# A minibinder on the strands of LptA

The binder covers a run of strands near the N-terminus of LptA, along with neighbouring loops and short helices, a surface that mixes hydrophobic side chains with exposed backbone. LptA is a lipopolysaccharide export protein, here from Escherichia coli O157:H7.

Target sequence: VTGDTDQPIHIESDQQSLDMQGNVVTFTGNVIVTQGTIKINADKVVVTRPGGEQGKEVIDGYGKPATFYQMQDNGKPVEGHASQMHYELAKDFVVLTGNAYLQQVDSNIKGDKITYLVKEQKMQAFSDKGKRVTTVLVPSQLQDKNNKGQTPAQKKGN

Starting binder, 82 residues: MSEDERELFALYRAFQRVARRAERSGEWSYEILEDFVRRYEELRERLRRAGGGAERELREFFQLMATYYANYFLEGRRKRRQ

The two are predicted to dock like this:
């Protein structure tokens, strides 16, 4: 929801590594990150400020899969998973890569790479050459028109 | 409870107050964290030499300091935007 990115970050993990001179903090093992309604589950999360330079802070998450959740202002949750998550704090977006999947109540997107705009609460999907992006829409105006039901997962029924 | 364990618990309670103040104010201090990390490491080493103790509190305290540092990165971004 609006205001999520202004909230403090709370992180739980099995192990932590703090390197203040190197501008890196690492959380390893059963990592849970929360910020407002945003929740991330991962095996490892690394927070860095490369070269100590303000405005270049990044959060990288890794998992098999890592998962993402956010409640949107419209009352619809966004949920997803990927092998990797990359969040650039100054740009307010998250890139999900590696069998990326992102779902909203009425739609979902699959691809090699999905960009989610955390502040705008919007998603985009990209695919490597030769792979397809699967999008399923169930607008109220289109219910019952087709019984094909583009399922959230890419299925043979397509 | 040993004297070193008592000192650790007091330091941890003090840092919890520091962290709560930072959450309310949105101001996260590198220098304050650096001081607490140094004092933590001294106590951890004293406890190790004495055969251990307070392992749960050591883990919880370190996790809180690590989380504080992560929030410090966010504060730098917010201040720049003001």
């Amino acid at each position: 929801v609006t205001g999520d990115t202004d909230q403090p970050i709370h992180i739980e993990s099995d192990q932590q590594s703090l390197d203040m001179q190197g501008n890196v903090v690492t959380f390893t093992g059963n990592v849970i990150v929360t910020q407002g309604t945003i929740k991330i589950n991962a095996d490892k999360v690394v927070v860095t400020r490369p070269g100590g330079e303000q405005g270049k802070e990044v959060i990288d998450g890794y998992g098999k899969p890592a998962t993402f959740y956010q409640m949107q202002d419209n009352g619809k949750p966004v949920e997803g998973h990927a092998s990797q998550m990359h969040y650039e704090l100054a740009k307010d977006f998250v890139v999900l890569t590696g069998n990326a999947y992102l779902q909203q109540v009425d739609s979902n997107i699959k691809g090699d790479k999905i960009t989610y705009l955390v502040k705008e609460q919007k998603m985009q999907a990209f695919s490597d050459k030769g792979k397809r992006v699967t999008t399923v829409l169930v607008p109220s105006q289109l219910q019952d028109k087709n019984n094909k039901g583009q399922t959230p997962a890419q299925k043979k029924g397509n | 409870m040993s004297e070193d364990e008592r000192e650790l618990f007091a330091l941890y309670r003090a840092f919890q107050r520091v962290a709560r103040r930072a959450e309310r104010s949105g101001e996260w201090s590198y220098e304050i964290l650096e001081d607490f990390v140094r004092r933590y490491e001294e106590l951890r080493e004293r406890l190790r030499r004495a055969g251990g103790g307070a392992e749960r509190e050591l883990r919880e305290f370190f996790q809180l300091m690590a989380t504080y540092y992560a929030n410090y990165f966010l504060e730098g971004r917010r201040k720049r935007r003001q």

Every structure and binding verdict here is computed rather than measured. Each variant is made from, and compared with, the best design so far, called the template. Residues belong to the binder unless marked as the target's.

## Helix 3 and its flanks

The first variant, E23D/R59N/F73N, is predicted to bind far more weakly than the template. In helix 3, Phe73 lies against target Asn23, Val47, Thr48, Arg49 and Glu57, whereas Asn73 offers only a backbone hydrogen bond to that arginine. Positions 23 and 59 keep their contacts, so the lost ring is the likeliest cause.

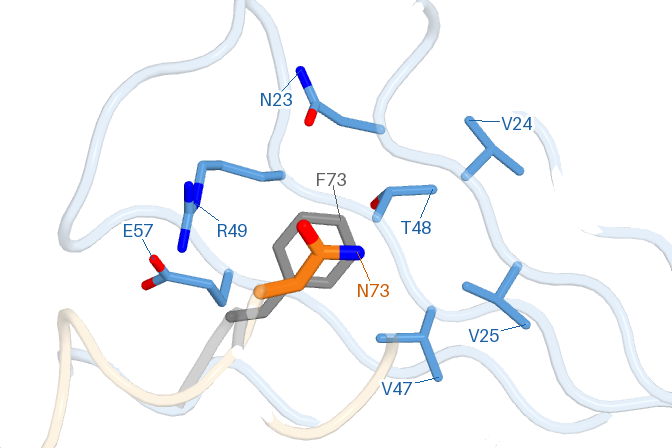
F73N beside target Asn23, Val47 and Arg49, with the old side chain gray, the new one orange and target residues blue. Here and below, any dashes link polar atoms that lie close in one sampled model; the description keeps to bonds found in a majority of the models.

For W28L/Y30M/N71A, we'd expect much weaker binding. In the template, loop residue Trp28 rests on target Pro8, Tyr30 in helix 2 meets target Met20, and Asn71 hydrogen-bonds to the backbone of target Ile9. An alanine side chain cannot make that bond, but the variant has no reliable placement from which to judge individual edits.

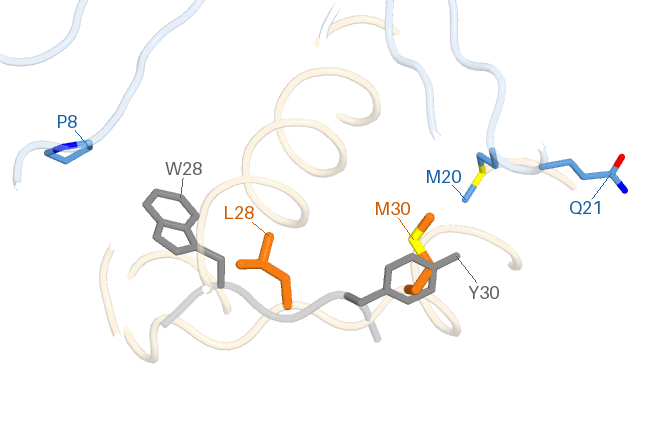
Y30M and W28L with target Pro8, Met20 and Gln21.

T67E/G76P/R77A improves predicted binding and becomes the template. Glu67 keeps threonine's hydrogen bond to the backbone of target Ile11 and adds one to target His10, plausibly through its longer reach. Pro76 grazes target Gln54, while Ala77 gives up arginine's salt bridge to target Asp92 and its hold on target Leu89. The new bond may help, but the gain belongs to the set.

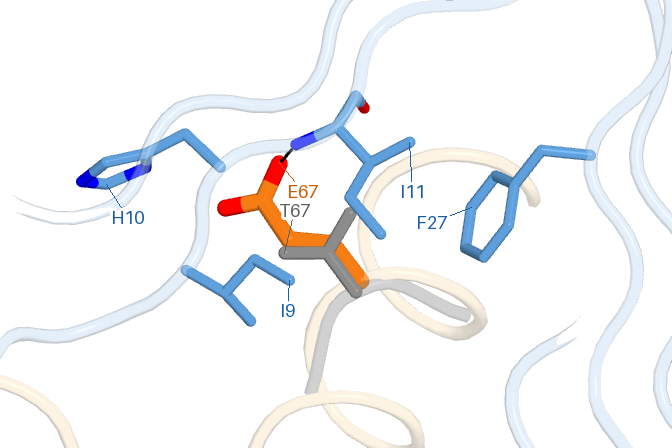
T67E with target Ile9, His10 and Ile11.

Variant E23L/A66K/N71W is modelled as sharply affinity-lowering, and its position on the target is uncertain. Ala66 ordinarily fits against target Gln16 and Phe27, where a long, charged lysine probably lacks room. Replacing Asn71 at target Ile9, or Glu23 at target Pro8, may also contribute.

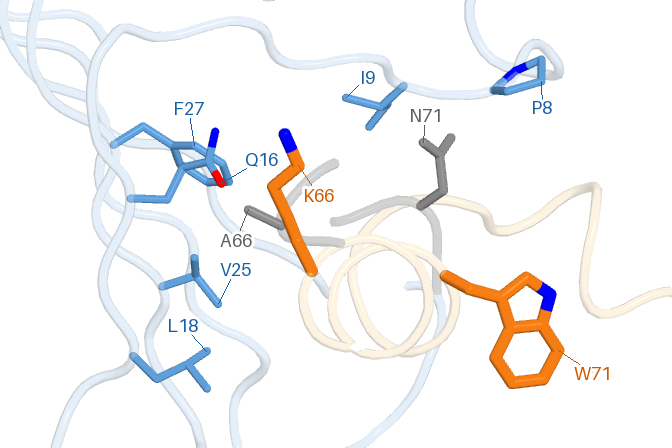
A66K and N71W with target Ile9, Gln16 and Phe27.

If E34Y/N71W/R80S is introduced, the computed verdict is severe impairment. Trp71 retains the bond to target Ile9 and spreads onto target Pro8 and His10, Tyr34 settles on target Met20, and Ser80 removes a like charge near target Arg49. However, Glu67 and Gln63 lose their hydrogen bonds to target His10 and Gln16, suggesting that added bulk disturbs nearby polar contacts.

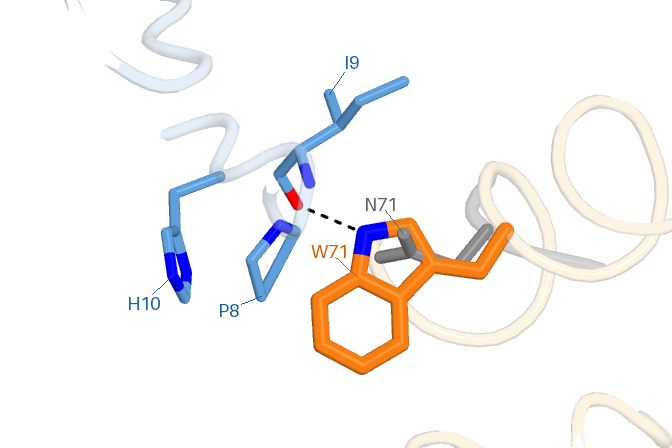
N71W with target Pro8, Ile9 and His10.

Once E34I/F73H/R78N is in the sequence, predicted affinity is far lower, and no dependable complex emerges. Glu34 and Arg78 make little contact in the template, so suspicion falls on position 73. Histidine keeps a ring but is more polar, probably a poor match for target Val24, Val25 and Val47.

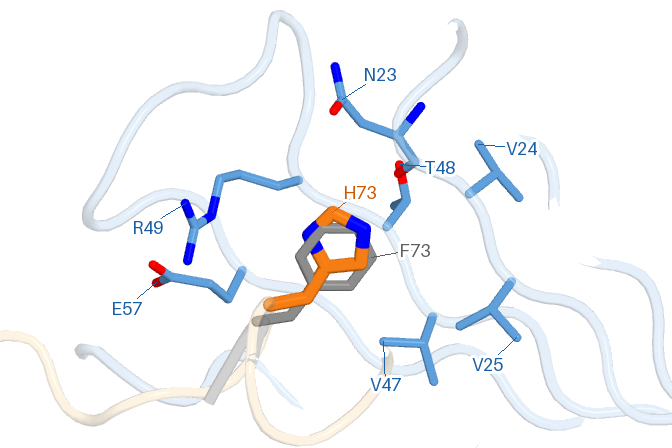
F73H with target Val24, Val25 and Val47.

## Along helix 3, from target Gln16 to Leu89

The R38E/F62R/E75S binder is predicted to bind about as strongly as the template, which stays in place. Arg62 keeps phenylalanine's contact with target Gln16 but leaves target Leu18, and neither Glu38 nor Ser75 engages the target steadily. A ring at position 62 appears dispensable.

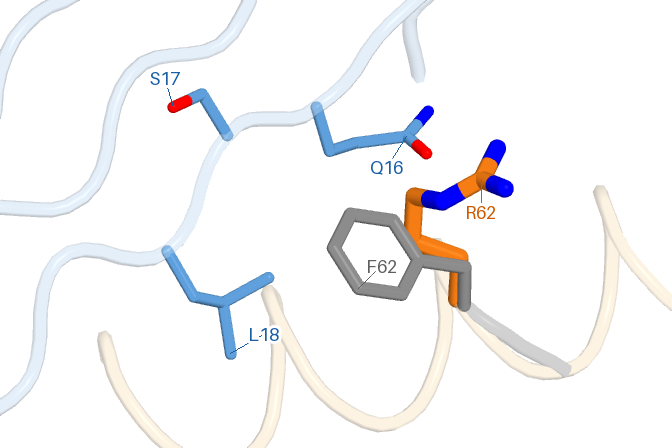
F62R with target Gln16, Ser17 and Leu18.

For Y69L/N71L/R80Y, binding is expected to fall far below the template's. Tyr69 covers target Leu18, Met20 and Val25 and hydrogen-bonds to the methionine's backbone, much as Asn71 does at target Ile9. Leucine supplies hydrophobic surface but no side-chain hydrogen bond. That could explain the loss, though the variant's own contacts cannot be trusted.

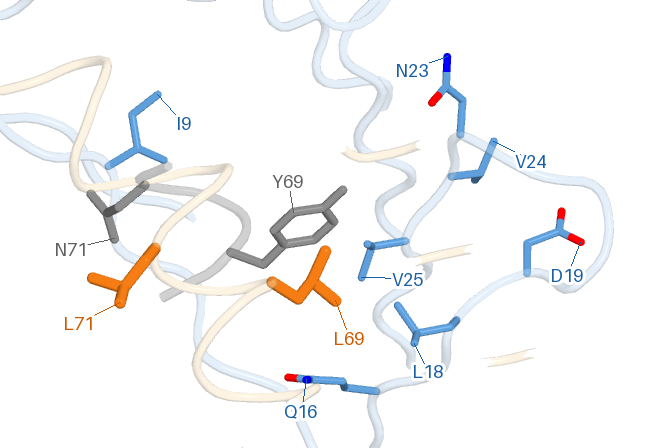
Y69L and N71L with target Ile9, Leu18 and Val25.

L74M/E75Q/Q82G strengthens modelled binding and is carried forward. Leu74 touches target Ile9 and Leu89; Met74 keeps both and also reaches target Ile59 and Tyr87. Its longer, flexible chain seems to fill this hydrophobic patch better. Gln75 and Gly82 make no lasting contact, although Tyr72 gains packing and a hydrogen bond with target Arg49.

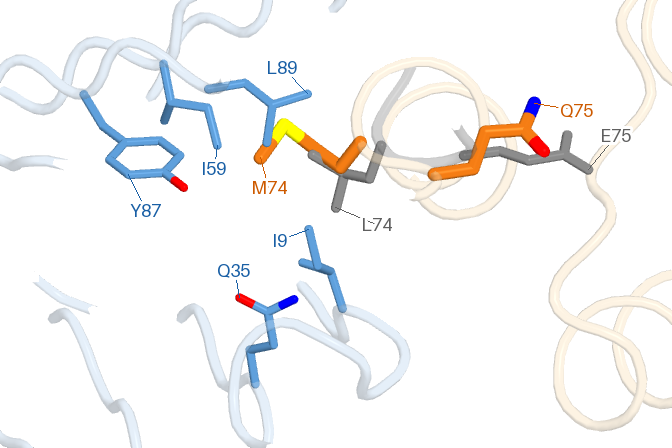
L74M and E75Q with target Ile9, Ile59, Tyr87 and Leu89.

Variant E23V/Y69N/F73Y is predicted to be strongly affinity-lowering. Val23 still meets target Pro8, and Tyr73 preserves most of phenylalanine's packing while adding a bond to the backbone of target Val24. Asn69, however, only skims the surface that tyrosine covers and loses the bond to target Met20, making it the leading suspect. Tyr72 also lets go of target Arg49.

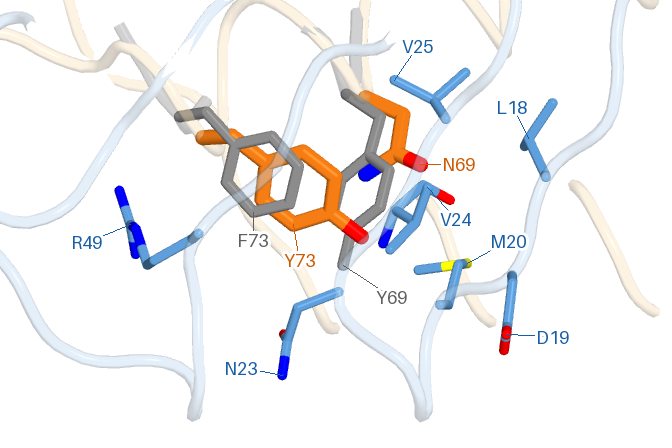
F73Y and Y69N with target Leu18, Met20, Val24 and Arg49.

Introducing F62Y/E67K/F73T brings a large predicted impairment, with no convincing bound arrangement. Lys67 reverses the charge of the glutamate that bonds to target His10, and Thr73 is probably too small to cover the target valines as phenylalanine does. Neither effect can be separated from the hydroxyl added at position 62, near target Gln16.

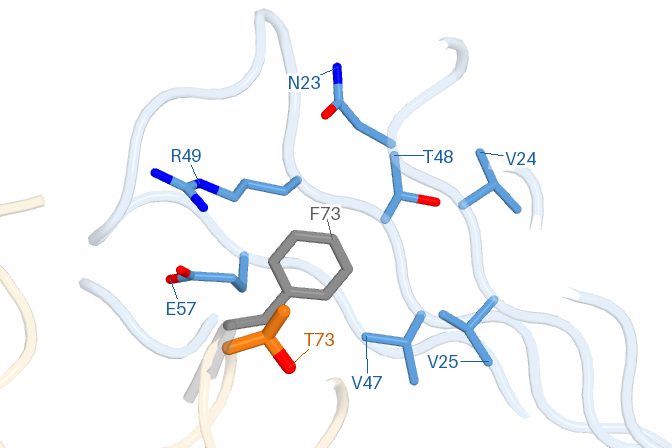
F73T with target Val24, Val25 and Val47.

With R24A/F62S/Q63H in place, computed affinity is lower. Position 24 makes no steady contact either way. Ser62 leaves target Leu18 and only brushes target Gln16, while His63 trades a hydrogen bond to that glutamine for one to the backbone of target Ile11. Glu67 also loses target His10, so the cost may be spread across several contacts.

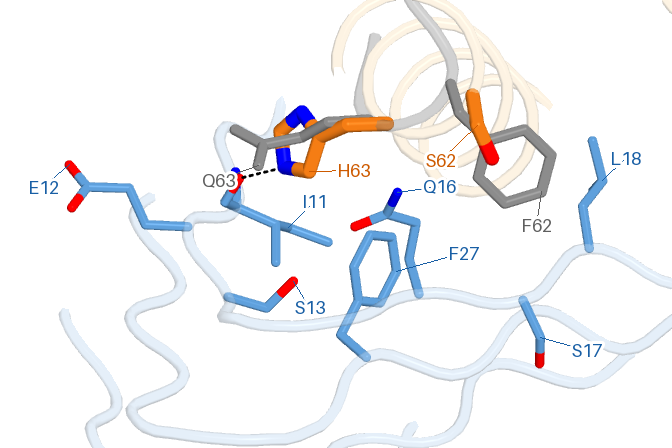
Q63H and F62S with target Ile11, Gln16 and Leu18.

## Around target Met20, Ile9 and Val47

The A66V/Y69L/R80Q binder is expected to bind far more weakly, and cannot be placed with confidence. Branched valine may crowd the space Ala66 occupies against target Gln16 and Phe27, while leucine lacks Tyr69's reach and hydroxyl for bonding to target Met20. Arg80 has no stable contact to lose in this template.

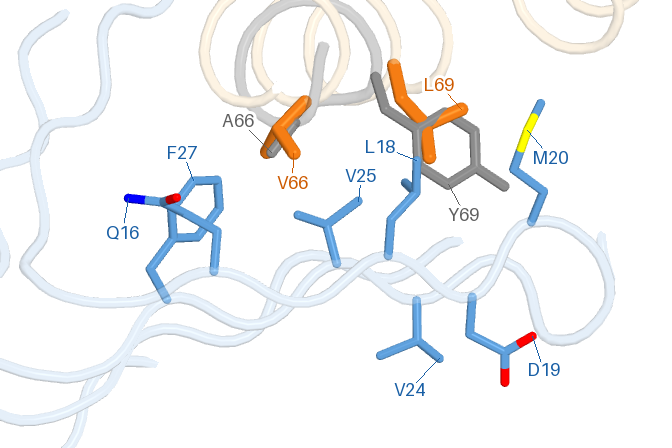
Y69L and A66V with target Gln16, Leu18, Met20 and Phe27.

For Y30M/M65V/N71L, we'd expect a steep drop in binding. Met30 still lies on target Met20, Leu71 on target Ile9, and position 65 remains marginal. Yet the hydrogen bonds from Tyr30 and Asn71 to those target residues' backbones both disappear, suggesting that packing alone is insufficient at one or both sites.

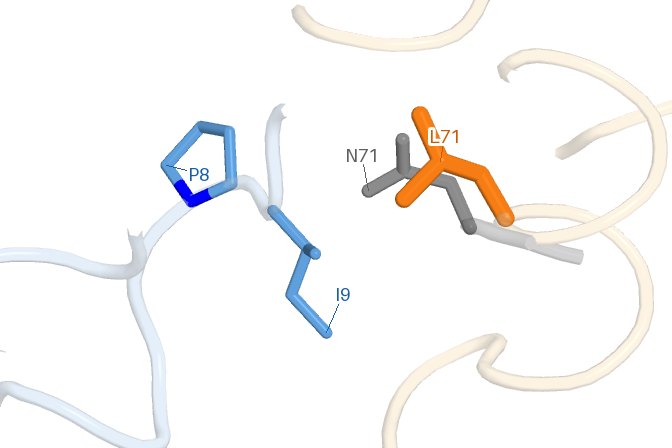
N71L with target Pro8 and Ile9.

F73L/Q75E/G82Q slightly improves predicted binding and gives the next template, restoring the starting residues at 75 and 82, neither in steady contact. Leu73 holds target Asn23, Val24, Val47 and Thr48 but releases target Val25 and Arg49, while Ala70 gains target Val47. Hydrophobic character seems to matter more here than aromaticity, though the contacts do not clearly explain the small gain.

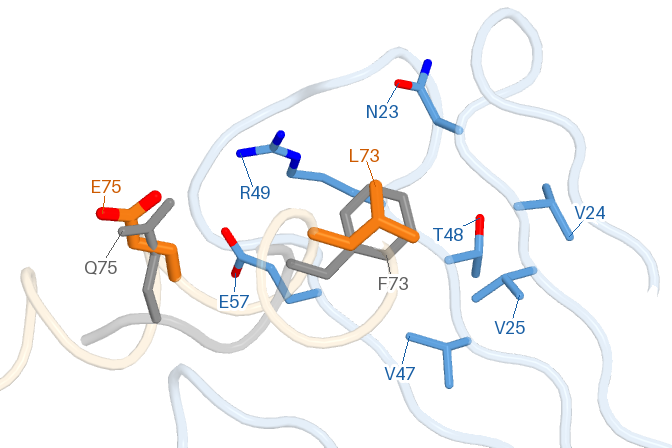
F73L and Q75E with target Asn23, Val24, Val47 and Thr48.

Variant E23I/Y30L/F62S is modelled as affinity-preserving, and the template is kept. Ile23 and Leu30 maintain the packing on target Pro8 and Met20. Ser62 replaces phenylalanine's packing with a hydrogen bond to target Gln16, as Gln63 loses its own. These positions appear adaptable, which hints that Asn71 is the costlier loss in Y30M/M65V/N71L.

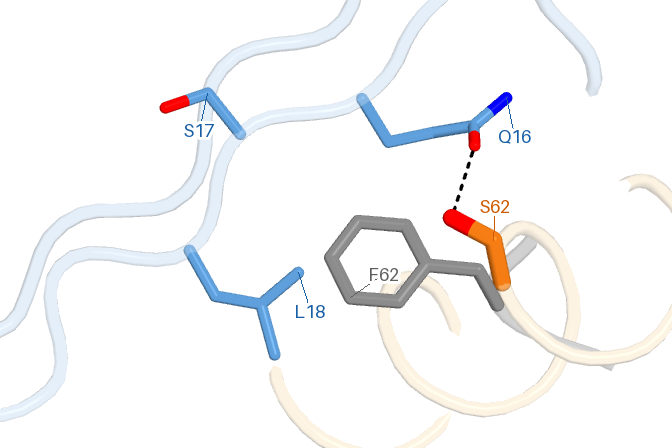
F62S with target Gln16, Ser17 and Leu18.

If Y72E/M74N/R81K is introduced, the prediction is a major impairment, with the binder's location in doubt. Polar asparagine probably suits target Ile9, Val47, Ile59 and Leu89 poorly compared with Met74. Lysine may also fail to reproduce Arg81's bonds to target Thr5 and Asp92, while Tyr72 has only a glancing contact with target Arg49 to lose.

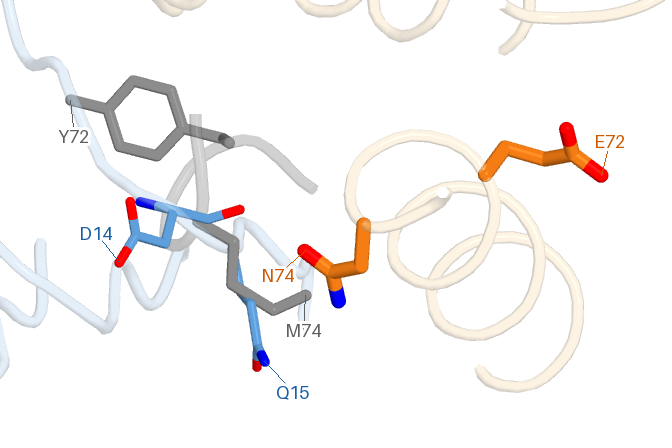
M74N and Y72E near target Asp14 and Gln15, with the old binder laid onto the new pose.

Once E34F/Y69E/L73D is present, expected affinity is much lower, and no credible binding geometry remains. Glu34 is peripheral in the template, but Tyr69 covers target Leu18 and Met20, and Leu73 covers target Val24 and Val47. Carboxylates there would have to shed water against largely nonpolar surface, a likely penalty.

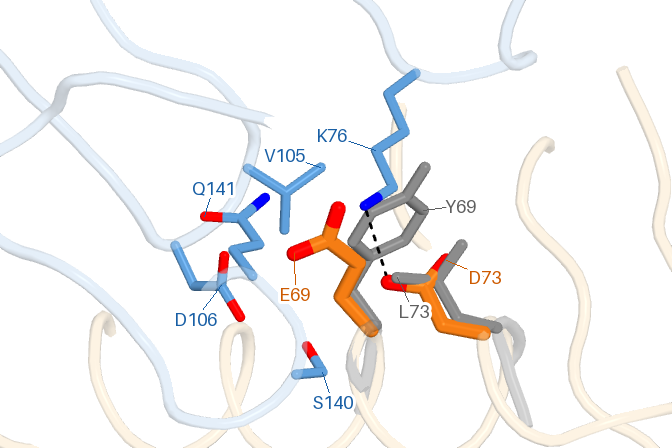
Y69E and L73D near target Lys76, Val105 and Asp106, with the old binder overlaid on the new pose.

## The whole interface

The best design is the template reached with F73L/Q75E/G82Q. It differs from the start by T67E/F73L/L74M/G76P/R77A and is predicted to bind far better, with a confidently modelled interface.

Final sequence: MSEDERELFALYRAFQRVARRAERSGEWSYEILEDFVRRYEELRERLRRAGGGAERELREFFQLMAEYYANYLMEPARKRRQ

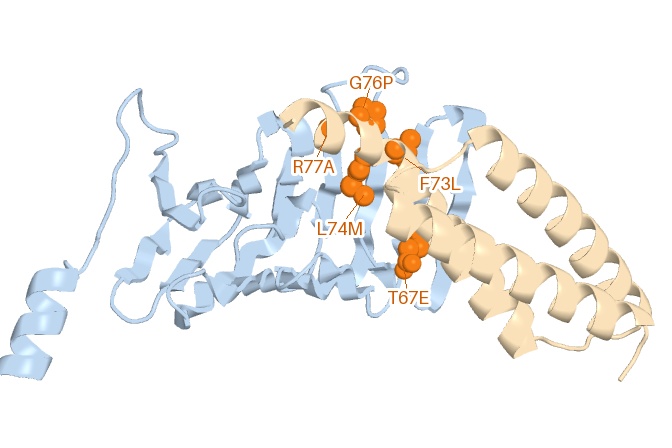
The final complex, with the target pale blue, the binder pale orange and side chains that differ from the start as orange spheres.

The predictions favor an interface carried by helix 3, combining hydrophobic packing with hydrogen bonds to the target's backbone. Because edits always come in groups, each preference is an inference. Tyr69 and Asn71 supply bonds at target Met20 and Ile9, and every variant replacing either fares far worse. Position 73 favors leucine or phenylalanine against the target valines, position 74 methionine between target Ile9 and Leu89, and position 66 a small alanine. Glutamate at 67 suits target His10, in company with Pro76 and Ala77.

Positions 23, 30 and 62 allow more variety. The predictions argue against bulk at 66 or 71, small polar or charged residues at 69, 73 or 74, and trading the hydrogen bonds of Tyr69 and Asn71 for packing alone.